# Fitting a minibinder to a CHC2 zinc finger

A lone tryptophan sits on a strand of our target, a zinc finger CHC2-type domain-containing protein from Paraburkholderia. The site around it mixes aromatic rings, arginines and loop backbone.

The target, which may be one domain of the protein: MPSDIIAVVSQFVSLQQGLRAYWGRCPFHDERGMTHFSVNPATQRFYCFGCGRGGGVDDFLRYIEERGKQR

The 75-residue starting binder: SKKKKLLKKLIRQREDNVETFFFYMDQLEKASGGEAERIKREMRKLRRKIRKLIKKIEKLKAEIEADEEEEEEDD

Modelled complex:
């Protein structure tokens, strides 16, 4: 089955459904209380308007792995 | 209330601008030269506008919560 970006991201981020996009706290950078992280299911893309990271499911998983290696 | 109506309007504006931003993300992957630079410029404008909308929405939510606490004290 193809990887759906909402299904994958929701394993790491608590997403709230907006009108057309989903919103949550960015898992890649420390933030102070604002939700800048958005996922668009129609285009299968994400973007954080705080840190500027974005892309598809593969990019998301790569960023998650990179953060896990930072100890 | 008027604040709740405004909140819905701001959220719709944020969602509209975000949808356009994601559309430009897809177009940027296929663009080159001057077209790519134009798309990047539009995306920078949209990102700034979206960040402002996020801040306004969070501030308004806090105001609504404070107003509802005052109403409960009156009862």
């Amino acid at each position: 089955m193809p990887s759906d970006i909402i299904a994958v991201v929701s394993q790491f981020v608590s997403l709230q459904q907006g009108l057309r996009a989903y919103w949550g706290r960015c898992p890649f950078h420390d933030e102070r209380g604002m939700t800048h992280f958005s996922v668009n299911p129609a285009t299968q893309r994400f973007y954080c308007f705080g840190c500027g990271r974005g892309g598809g499911v593969d990019d998301f998983l790569r960023y998650i792995e990179e953060r896990g290696k930072q100890r | 209330s008027k604040k709740k109506k405004l909140l819905k309007k701001l959220i719709r504006q944020r969602e509209d601008n975000v949808e356009t931003f994601f559309f430009y993300m897809d177009q940027l992957e296929k663009a080159s030269g001057g077209e790519a630079e134009r798309i990047k410029r539009e995306m920078r404008k949209l990102r700034r506008k979206i960040r402002k909308l996020i801040k306004k929405i969070e501030k308004l939510k806090a105001e609504i919560e404070a107003d509802e606490e005052e109403e409960e004290e009156d009862d």

Nothing here is measured in a lab: the structures are computed, and every effect is judged from a model's assessment of the interface.

The binder's first helix runs past the target's Arg20, Trp23, Arg45 and Tyr47, while its second meets Met34, His36 and Phe49. Each mutant is built on, and compared with, the current lead, initially the starting design. Edits always refer to the binder.

## R14F/V18T/E19D

Should R14F/V18T/E19D be avoided? Yes, predicted binding drops. On the first helix, Phe14 takes over Arg14's contact with the target's Trp23, while Thr18 keeps Val18's contact with Phe49 but loses Trp23. Asp19 preserves the salt bridge to Arg20 and adds a hydrogen bond to Asn40. The binder's Glu15 and Ile54 also let go of Trp23, so a looser hold on that ring may be the cost, though no single edit can be blamed.

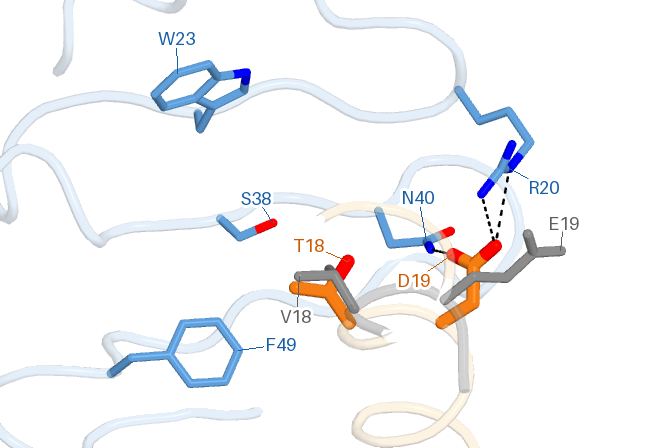
V18T and E19D near the target's Arg20, Trp23, Asn40 and Phe49, with old side chains gray, new ones orange and target residues blue. Only one of the repeated predictions is pictured each time, with dashes for its possible hydrogen bonds; a bond that most other predictions lack is treated as absent in the text.

## F21A

Should we expect F21A to leave binding intact, or change it? Change it for the worse, the model predicts. The binder's Phe21 rests against the target's Tyr47 and Phe49, whereas alanine reaches only Phe49. The binder's Met43 picks up Tyr47, but apparently cannot make up for the missing bulk.

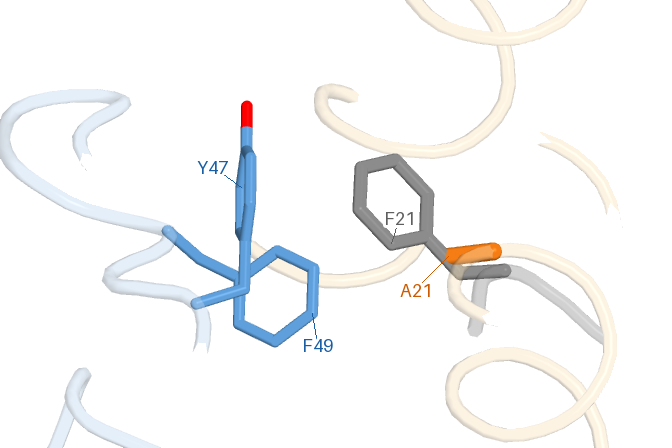
F21A beside the target's Tyr47 and Phe49.

## F22L

Will the target be bound less tightly after F22L? Yes, by the prediction. The binder's Phe22 lies across the target's Ser38, Asn40, Arg45, Phe46 and Tyr47, while leucine only grazes Asn40. Both are hydrophobic, so this stretch of strands probably favors the ring's broad, flat shape.

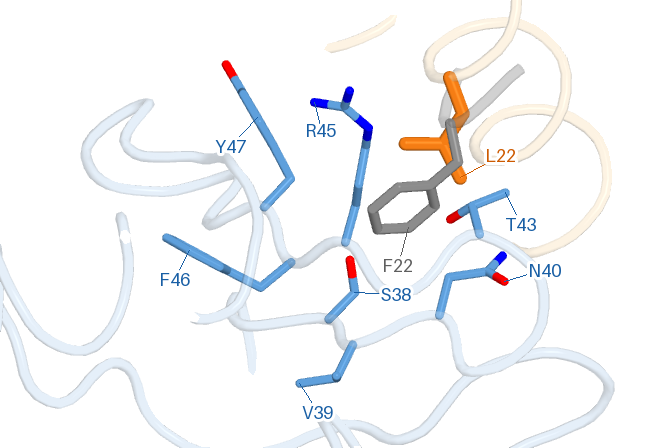
F22L with the target's Ser38, Asn40, Arg45, Phe46 and Tyr47.

## E19Q

Should E19Q be avoided? Not necessarily; it is predicted to be about neutral. Glu19's salt bridge to the target's Arg20 goes, but glutamine leans on that arginine and hydrogen bonds to its backbone and to Asn40. Neutral polar contacts seem able to replace the charge pair.

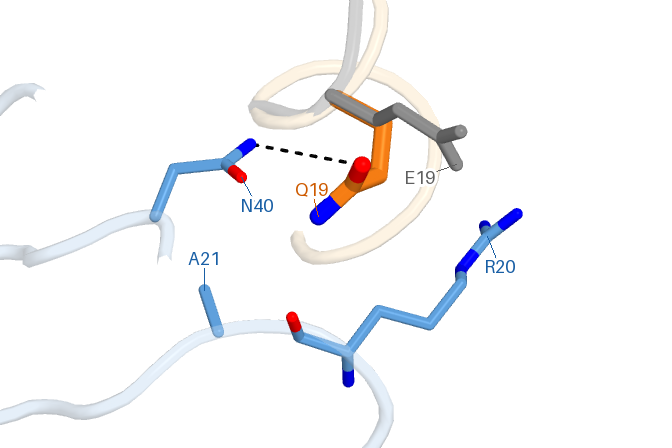
E19Q near the target's Arg20, Ala21 and Asn40.

## E15M/F21N/M25Y

Does E15M/F21N/M25Y preserve binding, or change it? Predicted binding gets far worse. The binder's Glu15 hydrogen bonds to the target's Trp23 and the backbone of Arg20 and Ala21; methionine merely rests against Leu19 and Arg20. Asn21 still touches Tyr47 and Phe49, and Tyr25 keeps Met25's contact with Tyr47 while adding backbone hydrogen bonds to Gly54 and Gly55. Losing Glu15's network, along with the neighboring Asp16's salt bridge, is a plausible cause, but the edits are not separated.

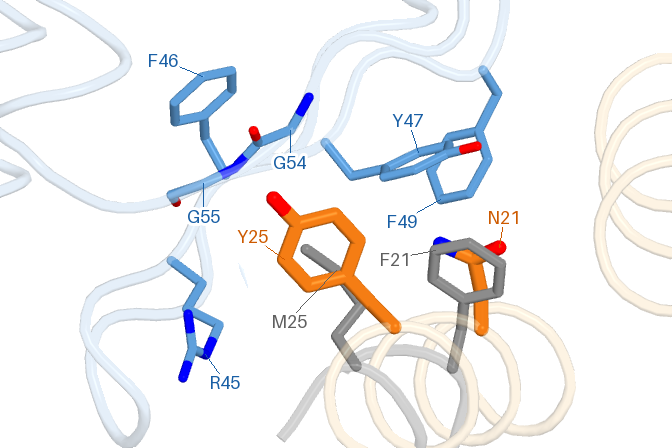
M25Y and F21N with the target's Tyr47, Phe49, Gly54 and Gly55.

## F21V

Does F21V loosen the hold on the target? No, the computed binding is about equally tight. Like phenylalanine, and unlike alanine, valine touches both Tyr47 and Phe49 on the target. An aromatic ring appears optional here.

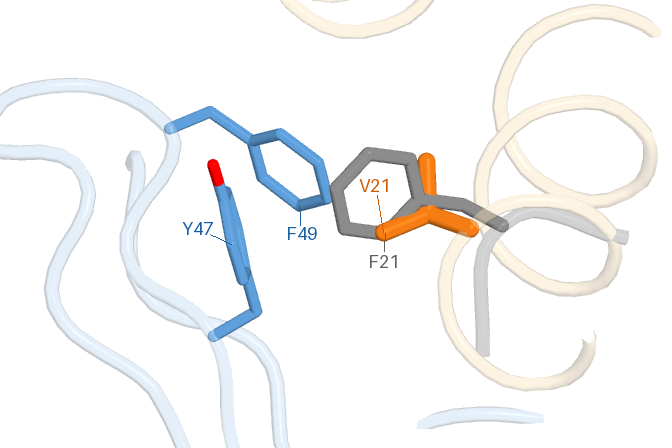
F21V next to the target's Tyr47 and Phe49.

## F21M

Is F21M an edit to avoid? Not necessarily; predicted binding is about the same. Flexible methionine keeps both of Phe21's partners, the target's Tyr47 and Phe49. The position seems to accept varied hydrophobic shapes that reach both rings.

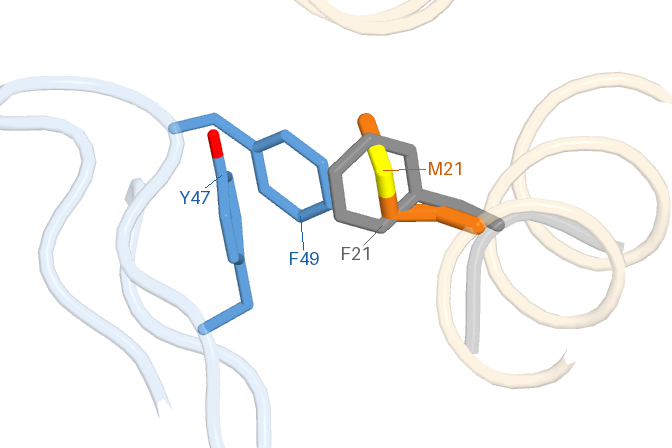
F21M alongside the target's Tyr47 and Phe49.

## D16Y/F21A/F22S

Will D16Y/F21A/F22S leave binding as it is, or shift it? The prediction shifts for the worse. Tyr16 gives up Asp16's salt bridge to the target's Arg20 and finds no lasting partner. Ala21 again misses Tyr47, and Ser22 trades the ring's broad contact for a hydrogen bond to Asn40. F21A is unfavorable alone, but the other edits' shares are unknown.

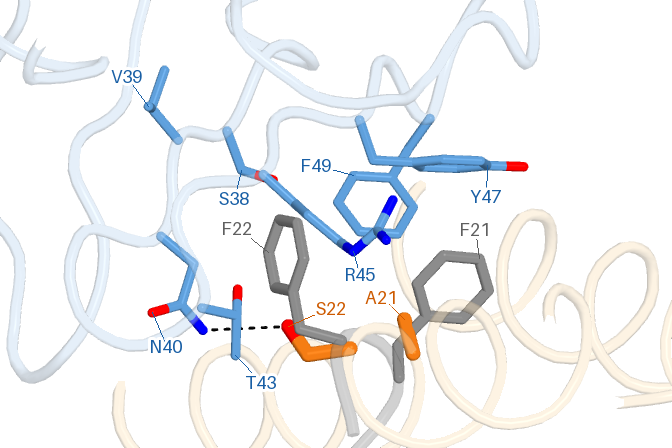
F22S and F21A with the target's Asn40, Arg45, Tyr47 and Phe49.

## F22I

Is the target held less tightly after F22I? Yes, the model expects weaker binding. Isoleucine touches the target's Asn40, Thr43 and Arg45, but loses Phe22's contacts with Ser38, Phe46 and Tyr47. As with leucine, a branched chain seems a poor substitute for the ring.

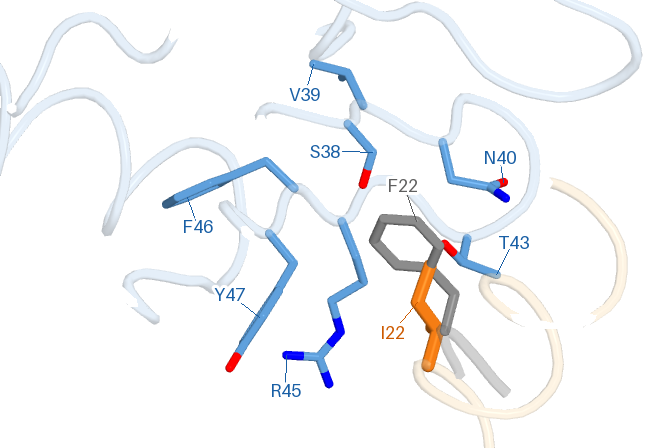
F22I among the target's Ser38, Asn40, Thr43, Arg45, Phe46 and Tyr47.

## D26A

Should we steer clear of D26A? Not necessarily; the computed effect is about neutral. Alanine drops Asp26's salt bridge to the target's Arg45 and makes no stable contact of its own. The bridge may be dispensable because the binder's Glu29 also pairs with that arginine.

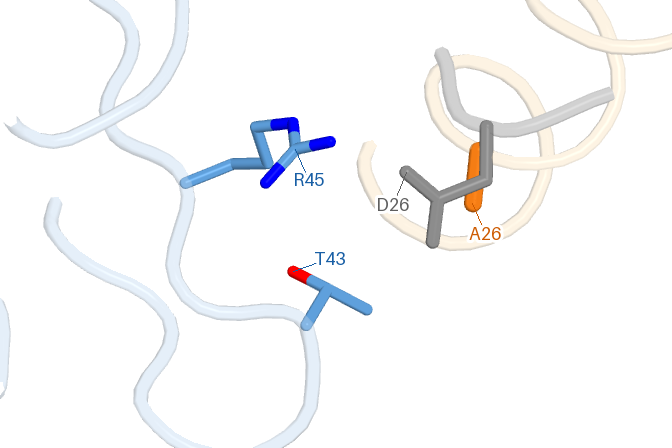
D26A near the target's Thr43 and Arg45.

## V18A

Should we expect V18A to leave binding intact, or change it? Change it for the better, the model predicts. Valine touches the target's Trp23 and Phe49, and alanine keeps only Trp23. Elsewhere, the binder's Ile54 leaves Trp23, Glu15 gains a hydrogen bond to Leu19's backbone, and Glu58 gains one to Thr35. A smaller side chain may let the helices settle better, and alanine also favors helix formation. This mutant becomes the current lead.

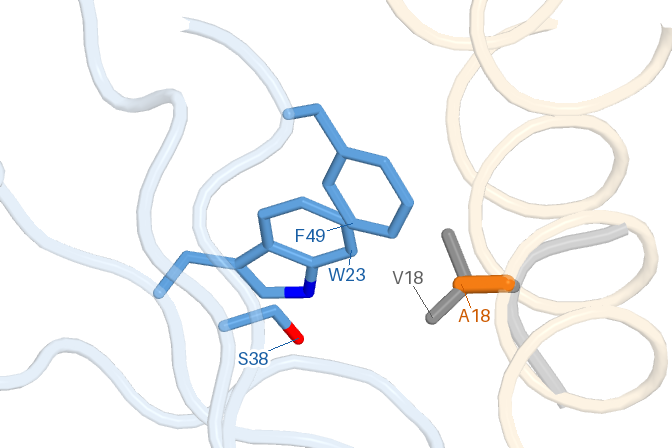
V18A with the target's Trp23, Ser38 and Phe49.

## E19S/D26V/K49I

Will the target be bound less tightly after E19S/D26V/K49I? No, more tightly, according to the prediction. Ser19 replaces a salt bridge to the target's Arg20 with a hydrogen bond. Val26 swaps the bridge to Arg45 for close contact with Thr43 and Arg45, both of which offer nonpolar carbon. The binder's position 49, on the second helix, makes no lasting target contact as lysine or isoleucine. Valine's fit may help, but no edit is isolated. All three join Ala18 in the current lead.

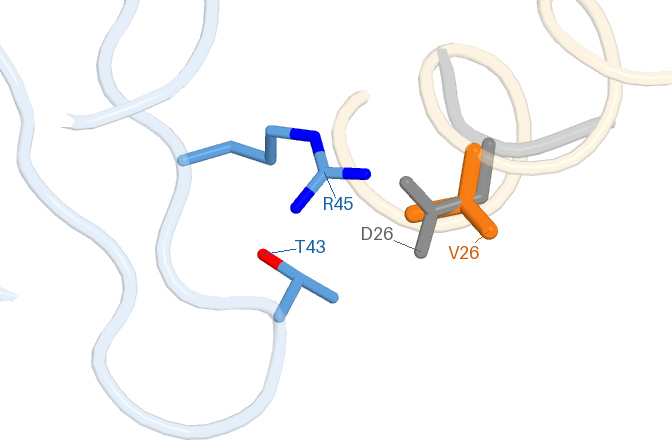
D26V beside the target's Thr43 and Arg45.

## R14E/E15D/R51E

Should R14E/E15D/R51E be avoided? Yes, modelled binding falls. Glu14 still touches the target's Trp23. The shorter Asp15 gains a salt bridge to Arg20 but loses hydrogen bonds to Trp23 and the backbone of Leu19 and Ala21. On the second helix, Arg51 lies against the target's Phe49 and bonds to its backbone, whereas Glu51 hardly reaches it. Either loss could matter, as could the added negative charge.

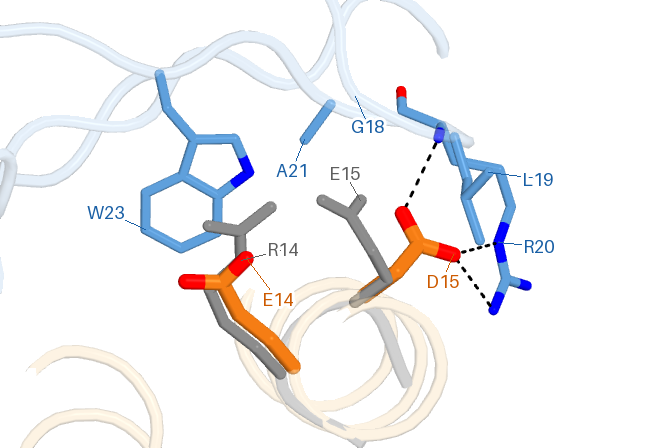
E15D and R14E with the target's Leu19, Arg20, Ala21 and Trp23.

## E15D/M25Q/I54R

Does E15D/M25Q/I54R keep binding intact, or alter it? Predicted binding becomes much weaker. This time Asp15 keeps hydrogen bonds to the target's Trp23 and Leu19 backbone, but loses Arg20 and Ala21. Gln25 leaves Met25's partners, Tyr47 and Gly54, for Arg45 and the backbone of Phe46. Arg54 touches His36, as Ile54 does. A thinner loop network and less cover for Tyr47 may both contribute.

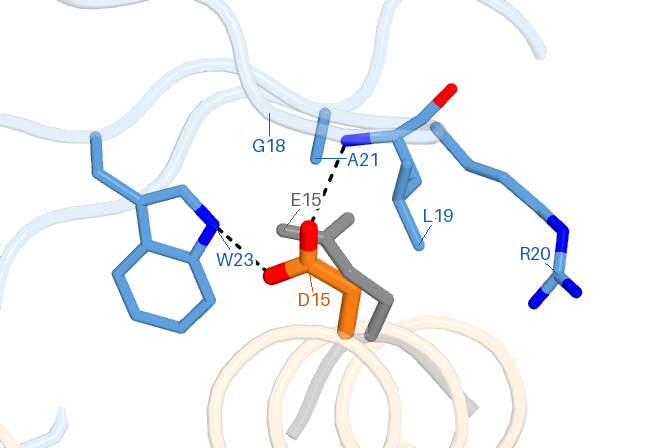
E15D near the target's Leu19, Arg20, Ala21 and Trp23.

## R14W

Does R14W weaken the grip on the target? Yes, the predicted drop is large. Tryptophan keeps Arg14's contact with the target's Trp23 and adds Ser38, but the binder's Glu15 loses its hydrogen bonds to the backbone of Arg20 and Ala21. The bulky ring probably pushes its neighbor out of position.

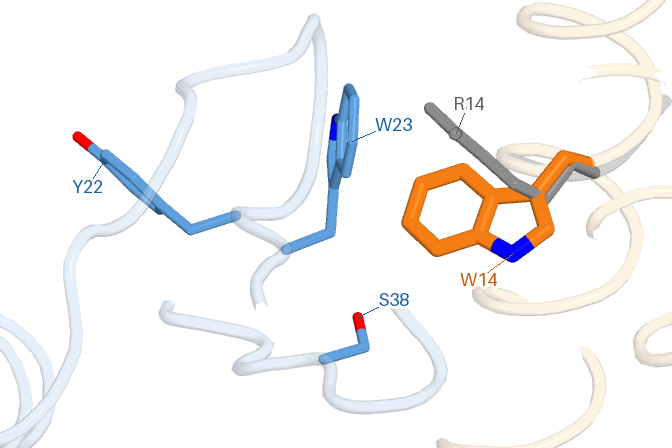
R14W with the target's Tyr22, Trp23 and Ser38.

## K55R

Is K55R best avoided? Not necessarily; predicted binding hardly moves. Lysine and arginine both rest against the target's Met34 from the second helix, so either long, positive side chain seems to serve. The binder's Val26 loses contact with Arg45 at no apparent cost, and the current lead keeps Lys55.

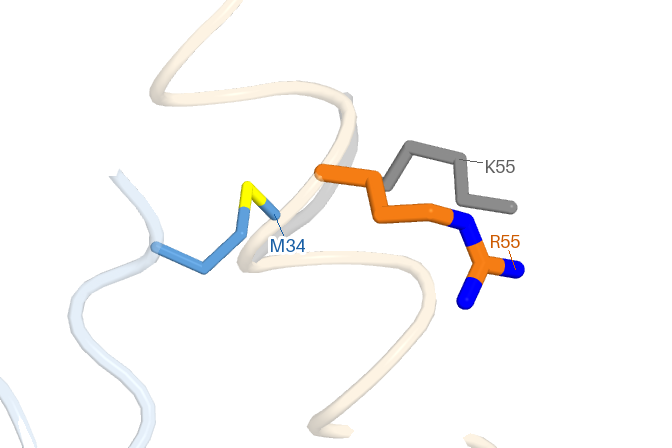
K55R beside the target's Met34.

## D16R/F22Q/E58I

Will D16R/F22Q/E58I leave binding intact, or change it? Change it for the worse, in the model. Arg16 turns a salt bridge with the target's Arg20 into a glancing encounter between like charges, and the binder's Ser19 and Glu15 each lose a bond to that residue. Gln22 hydrogen bonds to Thr43 and Arg45's backbone but gives up Ser38, Phe46 and Tyr47. Ile58 settles against Met34, which Glu58 only brushes. The result fits the other Phe22 replacements, though Arg16 may share the blame.

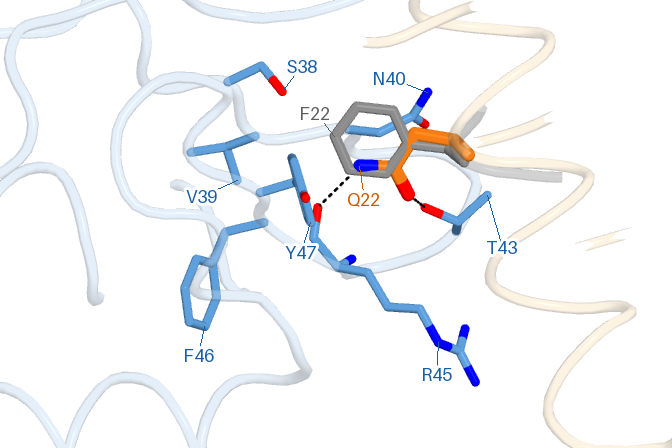
F22Q among the target's Ser38, Asn40, Thr43, Arg45, Phe46 and Tyr47.

## The resulting design

The best design overall carries V18A/E19S/D26V/K49I. It is predicted to bind far better than the start, with a confidently modelled interface.

Its sequence: SKKKKLLKKLIRQREDNASTFFFYMVQLEKASGGEAERIKREMRKLRRIIRKLIKKIEKLKAEIEADEEEEEEDD

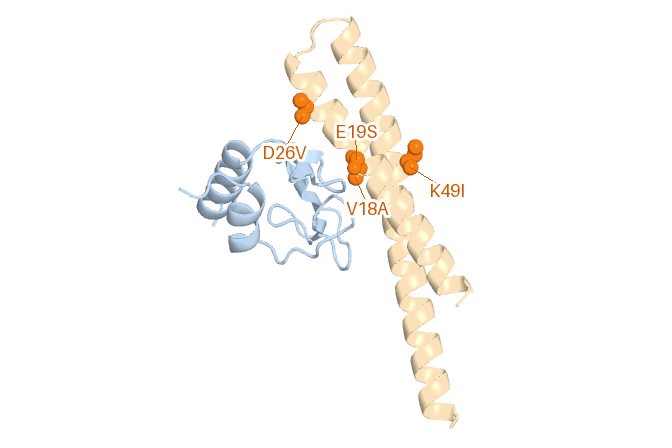
The whole final complex, with the target pale blue, the binder pale orange and side chains that differ from the start as orange spheres.

## What this target wants

On the binder's first helix, the predictions favor phenylalanine at 22 to span the target's strands, and a hydrophobic side chain at 21 large enough to reach Tyr47 and Phe49. They prefer alanine to valine at 18, beside Trp23. Glu15's hydrogen bonds to Trp23 and the Leu19–Ala21 backbone look central, although it is never edited alone.

Asp16, Met25 and Glu29 are worth keeping by default, as are the second helix's Arg47, Ile50 and Arg51 around the target's Phe49 and Ile54 against His36, though none is tested singly. The salt bridges from binder positions 19 and 26 appear optional, with serine and valine favored as part of a set. Either lysine or arginine suits 55.

The predictions argue against replacing the ring at 22, shrinking 21 to alanine, or putting tryptophan at 14, where extra bulk seems to cost Glu15 its hold on the target's loop.